# Nanobody design against the B5 domain of phenylalanine–tRNA ligase

The target is the B5 domain of the phenylalanine–tRNA ligase beta subunit from *Mycoplasmoides gallisepticum*. The site is a mostly helical surface with short adjoining loops. All structures and binding outcomes here come from computer prediction, not laboratory measurement.

Target sequence: EYHQQVKVNYDKIRSLLGSMNYLPDAMIQKSLTDLGFLVEDDLVYVPSYRNDIYNWQDLVEELLKILNINLFQP

Starting nanobody sequence: QVQLQESGGGLVQAGGSLRLSCAASGITSSYLNWAWYRQTPGKQRERIAIITFDGRTEYVDSVKGRFTISRDDAKNTMYLQMNSLIPEDTAVYYCNLKALTSDDVEEFWGRGTQVTVSS

Predicted starting complex, target first:
């Protein structure tokens, strides 16, 4: 069950990650689905149990935390 | 309004060192990625170093091992330590900041500082 739709811009997410290598949309999308979001192209549906996620900034803050762990942890 | 001010550029002999600083004012976000770019006459501006909000750094091959990017979050300042300088490092160096806001990623640029490396 989902309570919010958030539109995302993958180029802007990549720019904030700061990687010298291009991160494909699919990898960003996988990280979002791993966090429990439903992803359809650039629309991200927020599960109803995530009352802390309401807008682009909330979503990206969570995404950046998990991407940092998954991409740069041993 | 966010403003960026570079300092520390100048003339240095080949083999020498120089430290650039970029101070930001007006910053309210804790999710900030900093970068240094440089531009030589007749060429496109290139990104040479990045430091992310969580401290991860990346460099282009041409500066790796010689340049070190760092930041001081308490002062909202980024640094570039440039060692073993060669004439090919001569360029205008630009500070770049990307900040996460409520519905966008905003990008800011400094005015640039000239670094000249003499042989």
């Amino acid at each position: 069950e989902y309570h919010q739709q958030v539109k995302v811009n993958y180029d802007k997410i990549r720019s904030l990650l700061g990687s010298m290598n291009y991160l494909p949309d699919a990898m960003i999308q996988k990280s979002l689905t791993d966090l429990g979001f439903l992803v359809e192209d650039d629309l991200v549906y927020v599960p109803s149990y995530r009352n802390d996620i309401y807008n682009w900034q909330d979503l990206v803050e969570e995404l950046l935390k998990i991407l940092n762990i998954n991409l740069f942890q041993p | 309004q966010v403003q960026l001010q570079e300092s520390g550029g100048g003339l240095v002999q080949a083999g020498g060192s120089l430290r650039l600083s970029c101070a930001a004012s007006g910053i309210t976000s804790s999710y900030l990625n900093w970068a240094w770019y440089r531009q030589t006459p007749g060429k496109q501006r290139e990104r040479i170093a990045i430091i992310t909000f969580d401290g991860r750094t990346e460099y282009v091959d041409s500066v790796k091992g010689r340049f070190t990017i760092s930041r001081d979050d308490a002062k909202n300042t980024m640094y570039l330590q440039m060692n073993s300088l060669i004439p090919e490092d001569t360029a205008v160096y630009y500070c770049n900041l990307k900040a996460l806001t409520s519905d966008d990623v905003e990008e800011f640029w400094g005015r640039g500082t000239q670094v000249t490396v003499s042989s």

Numbering runs sequentially along each chain, without an antibody numbering scheme. Replacements are always in the binder, and the residues they contact are the target's. Each trial is compared with the template, the best design so far.

## N33T and S102P

N33 lies in CDR1 and S102 in CDR3. Their contacts are unknown because the starting design cannot be placed reliably on the target.

The pair is predicted to be helpful and becomes the template. T33 rests against target L16 and hydrogen-bonds to its backbone, while P102 grazes N55, W56 and Q57. Threonine's methyl and hydroxyl may suit this mixed surface, and proline may stiffen the loop.

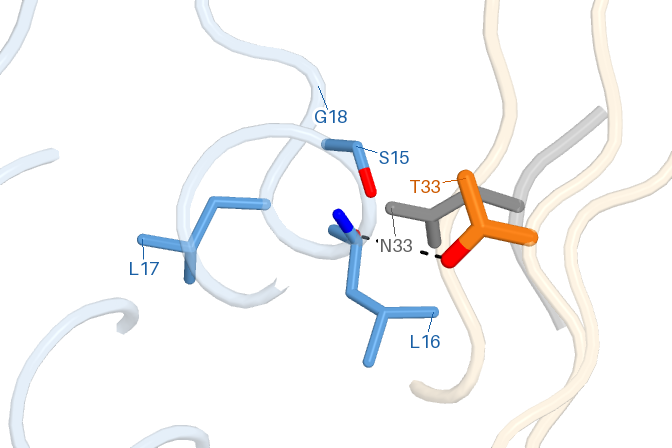
N33T near target S15, L16, L17 and G18, with the old side chain gray, the new one orange and target residues blue. Dashes in these pictures mark polar contacts in a single prediction; the text follows the consensus of the predictions, so the two can differ.

## D54L and L100G

D54 in CDR2 hydrogen-bonds to target N68, and L100 in CDR3 lies against L16, W56, Q57 and V60.

These replacements are expected to reduce affinity sharply, leaving no reliable placement. Leucine's side chain cannot hydrogen-bond and glycine offers none for packing, so either loss could matter.

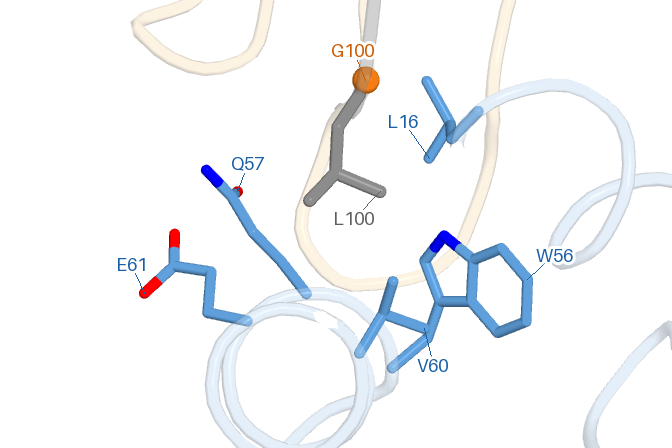
L100G overlaid on the template's pose, near target L16, W56, Q57, V60 and E61.

## L32N and T52L

L32 in CDR1 has no consistent partner, while T52 in CDR2 brushes target L16 and L17.

Affinity is expected to be enhanced, and both replacements enter the template. N32 makes no lasting contact, but L52 settles against L17, plausibly burying more nonpolar surface. Binder T28 gains a backbone hydrogen bond to Q57, and S29 contacts Q57 and hydrogen-bonds to E61. Binder R47 and I50 let go of G18, and L100 leaves L16.

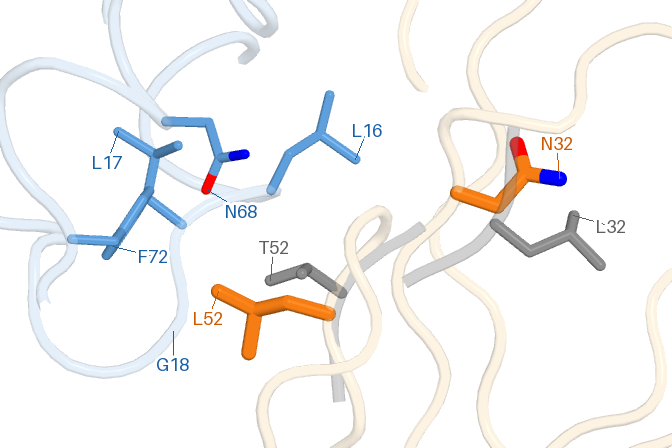
T52L and L32N with target L16, L17, G18, N68 and F72.

## L100I and P102I

In CDR3, L100 sits against target W56, Q57 and V60, and P102 skims N55, W56 and Q57.

The prediction is strongly harmful. I100 trades W56 for L16, while I102 touches N55 and forms backbone hydrogen bonds with W56 and Q57. These added contacts do not explain the decline, though lost tryptophan packing or a looser loop might.

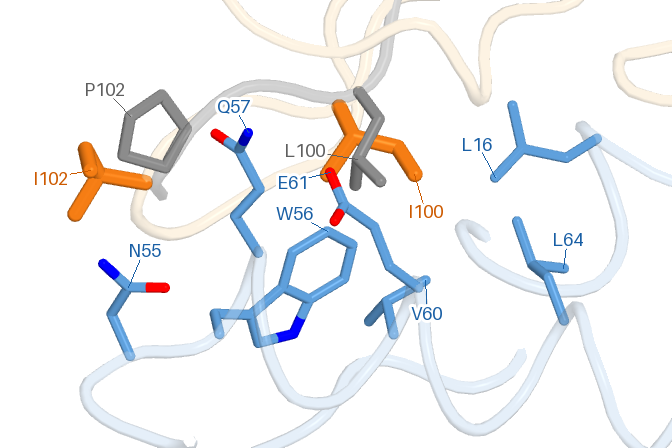
L100I and P102I near target L16, N55, W56, Q57 and V60.

## T33F and D103Y

T33 contacts target L16 and hydrogen-bonds to its backbone. D103 in CDR3 only grazes W56.

This combination is predicted to be very harmful, and the complex becomes uncertain. Phenylalanine lacks threonine's hydroxyl, and either new ring may crowd the interface.

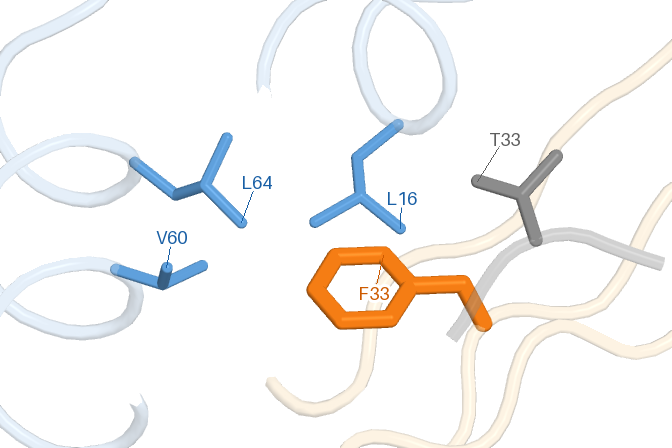
T33F beside target L16, V60 and L64.

## R56L and D104L

R56 in CDR2 hydrogen-bonds to target N68 and leans on F72. D104 in CDR3 forms a salt bridge with K12 and a backbone hydrogen bond to W56.

A large reduction in affinity is expected, with no dependable binding arrangement. Leucine can reproduce neither polar side-chain interaction, which is a likely cause.

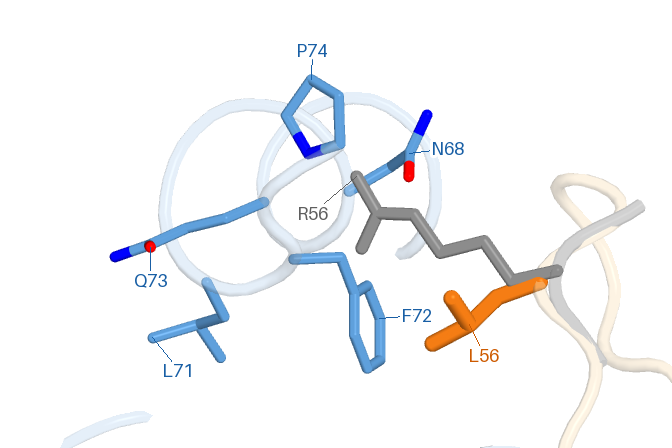
R56L overlaid on the template's pose, near target N68, L71 and F72.

## D103E and V105L

D103 lightly touches target W56. V105, also in CDR3, nestles against K12, L16 and W56, and its backbone hydrogen-bonds to K12.

Although both changes are conservative, they are predicted to be markedly harmful. E103 still grazes W56, and binder D104 gains packing against K12. L105 keeps touching K12 and L16 but loses W56 and the hydrogen bond, suggesting that the longer side chain displaces the loop.

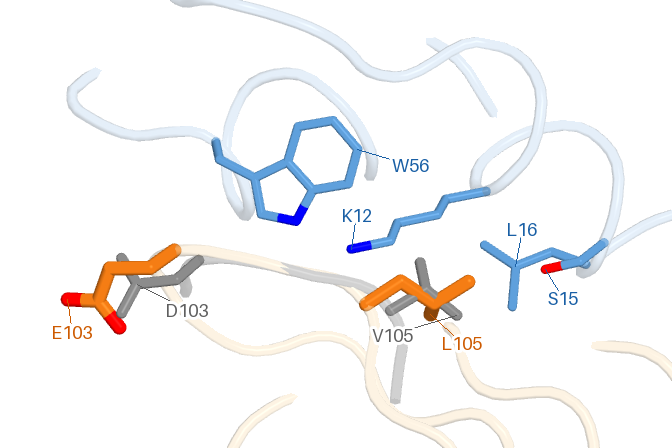
V105L and D103E with target K12, S15, L16 and W56.

## T33W and L100F

T33 hydrogen-bonds and packs at target L16, while L100 covers W56, Q57 and V60.

Expected affinity falls steeply, and no convincing pose emerges. The rings may be too bulky for these positions, and tryptophan also removes the hydroxyl at 33.

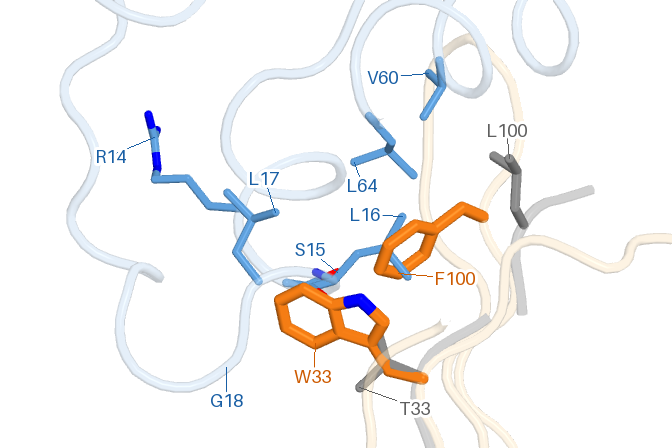
L100F and T33W overlaid on the template's pose, near target L16, L17, V60 and L64.

## L52G and E58Q

In CDR2, L52 rests on target L17. E58 touches G18 and S19, hydrogen-bonding to the backbone and side chain of S19.

The pair is predicted to do considerable harm. G52 has no stable contact, and Q58 merely touches S19. Binder I50, L100 and D104 gain packing with G18, L16 and K12, respectively, while S29 leaves Q57. The gains apparently cannot offset the losses.

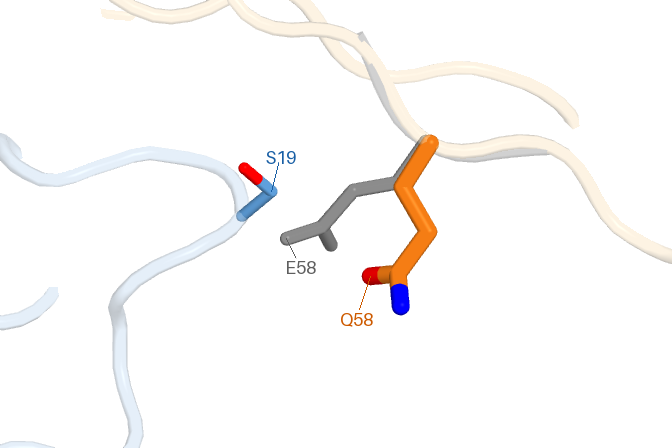
E58Q beside target S19, with the old binder overlaid on the new pose.

## D104E and V105P

D104 pairs with target K12 and hydrogen-bonds through its backbone to W56. V105 contacts K12, L16 and W56, with a backbone hydrogen bond to K12.

These changes are expected to reduce affinity greatly, and the binder's position becomes unclear. Proline lacks a backbone NH and may distort the loop, while glutamate's extra length may misplace the charge.

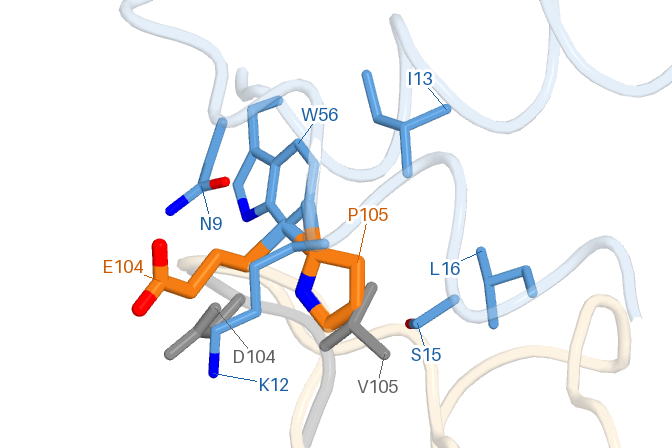
V105P and D104E near target K12, S15, L16 and W56.

## D54F and E58Q

D54 now simply lies against target N68, while E58 touches G18 and hydrogen-bonds to S19.

Substantial harm is predicted. F54 reaches both N68 and F72, but Q58 keeps no regular partner. The pose shifts, and binder T28 and S29 lose their contacts with Q57 and E61. Both E58Q variants lose the S19 hydrogen bonds, suggesting that the carboxylate is the better acceptor here.

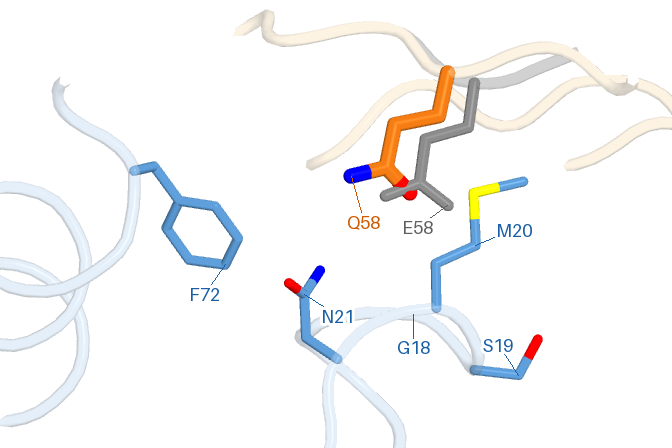
E58Q near target G18, S19, M20, N21 and F72.

## Y31R and D104E

Y31 in CDR1 lies across target E61, L64 and K65, and D104 engages K12 and W56.

Affinity is expected to drop heavily, with no trustworthy pose remaining. Arginine removes an aromatic face and may repel K65. D104E could also be responsible, since both variants containing it fare poorly.

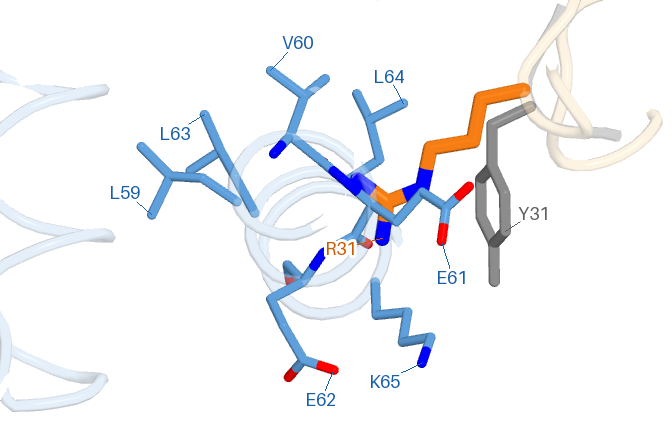
Y31R overlaid on the template's pose, near target E61, L64 and K65.

## D54N and E107D

D54 touches target N68, whereas E107 in CDR3 has no persistent contact.

The replacements are predicted to be helpful and are carried into the template. N54 keeps the packing and adds a hydrogen bond to N68, probably because its amide can both donate and accept. D107 still has no regular partner, although an indirect contribution remains possible.

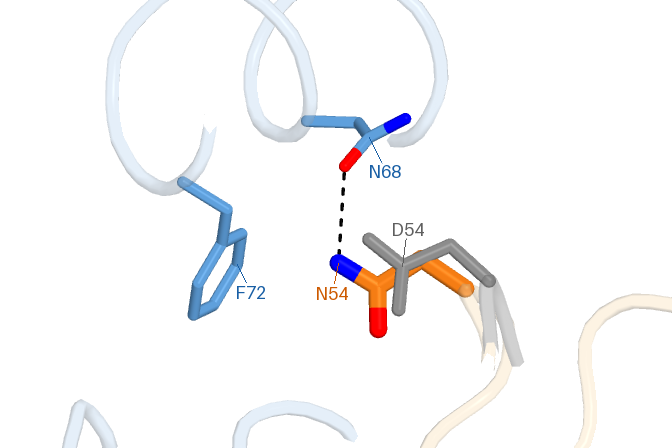
D54N with target N68 and F72.

## T101H and D103W

In CDR3, T101 brushes target W56 and Q57, and D103 brushes W56.

Together they are predicted to be severely harmful, leaving the complex poorly defined. Such light original contacts explain little, but the rings may disturb the loop's shape.

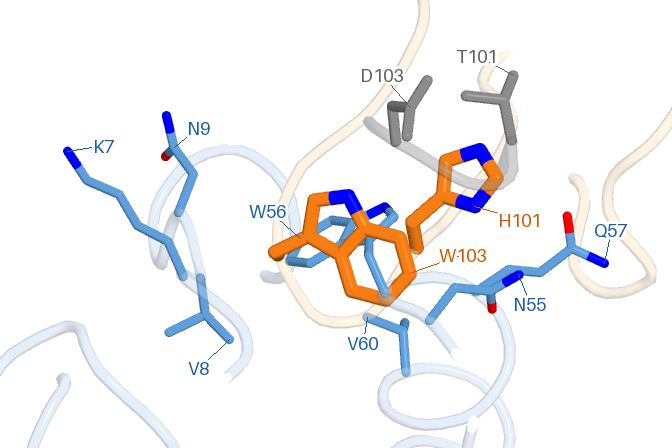
D103W and T101H overlaid on the template's pose, near target N55, W56 and Q57.

## L100R and D103F

L100 fits against target W56, Q57 and V60, with D103 at the fringe of W56.

Much lower affinity is expected, and the binder finds no clear placement. Arginine brings charge to a largely nonpolar contact, while phenylalanine may be too bulky at 103.

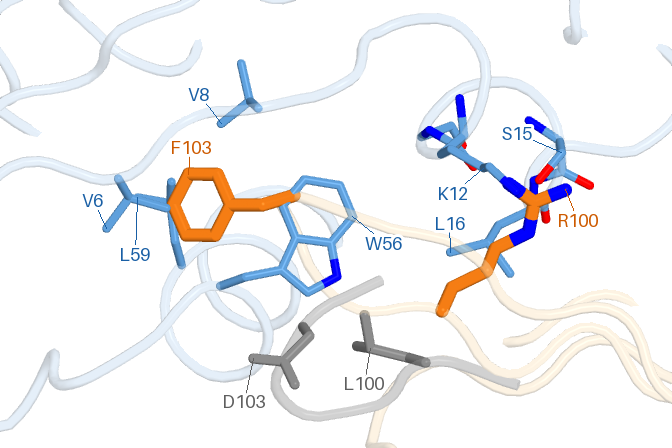
L100R and D103F overlaid on the template's pose, near target K12, L16 and W56.

## K98R and L100W

K98 in CDR3 touches target S15, and L100 contacts W56, Q57 and V60.

This pair is predicted to be highly harmful, with no credible pose. Both side chains grow, which may prevent the loop from seating.

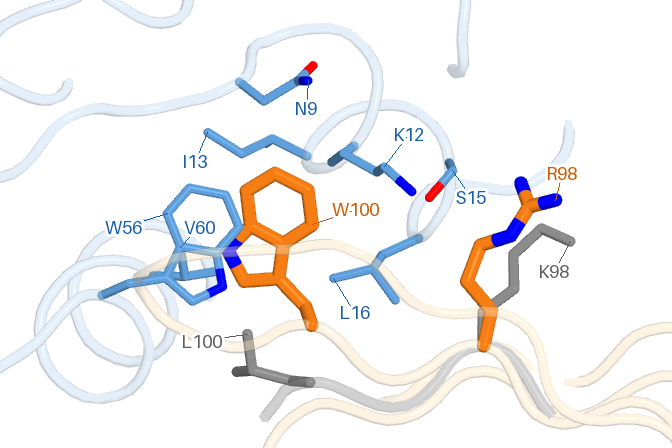
L100W and K98R overlaid on the template's pose, near target S15, L16, W56 and V60.

## The final design

The best design carries L32N, N33T, T52L, D54N, S102P and E107D. It is predicted to bind far better than the start, with moderate confidence in its interface.

Final sequence: QVQLQESGGGLVQAGGSLRLSCAASGITSSYNTWAWYRQTPGKQRERIAIILFNGRTEYVDSVKGRFTISRDDAKNTMYLQMNSLIPEDTAVYYCNLKALTPDDVEDFWGRGTQVTVSS

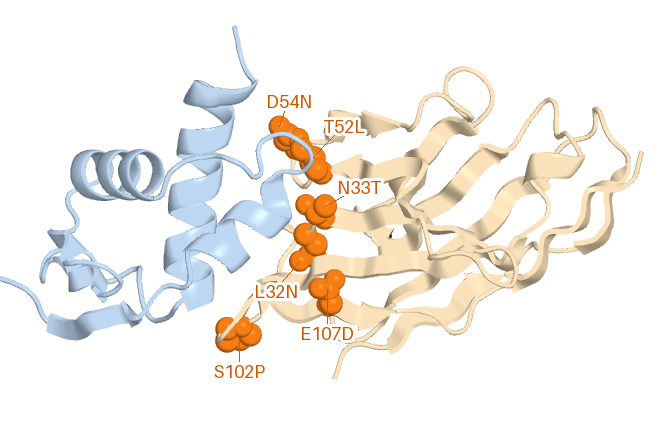
The final complex, with the target pale blue, the binder pale orange and side chains that differ from the start as orange spheres.

## What the predictions favor

Because every trial changes two residues, individual preferences remain inferences.

In CDR1, the predictions favor a small hydroxyl-bearing residue at binder 33 beside target L16, and an aromatic at 31 across E61, L64 and K65. Binder T28 and S29 supply hydrogen bonds to Q57 and E61.

In CDR2, they favor leucine at 52 against target L17 and F72, an amide at 54 facing N68, and glutamate at 58 for S19. Binder F53 covers L17, L64 and N68, and R56 rests on F72.

In CDR3, they favor leucine at 100 against target W56, Q57 and V60, aspartate at 104 opposite K12, and compact valine at 105 against K12, L16 and W56. Binder K98 touches S15, and proline at 102 may steady the loop.

The predictions argue against large rings at binder 33, 100 or 103, glycine at 52 or 100, and removing the charge at 58 or 104. Even conservative replacements at 100 and 103–105 occur only in variants predicted to bind far more weakly, suggesting that this target needs a closely fitted CDR3.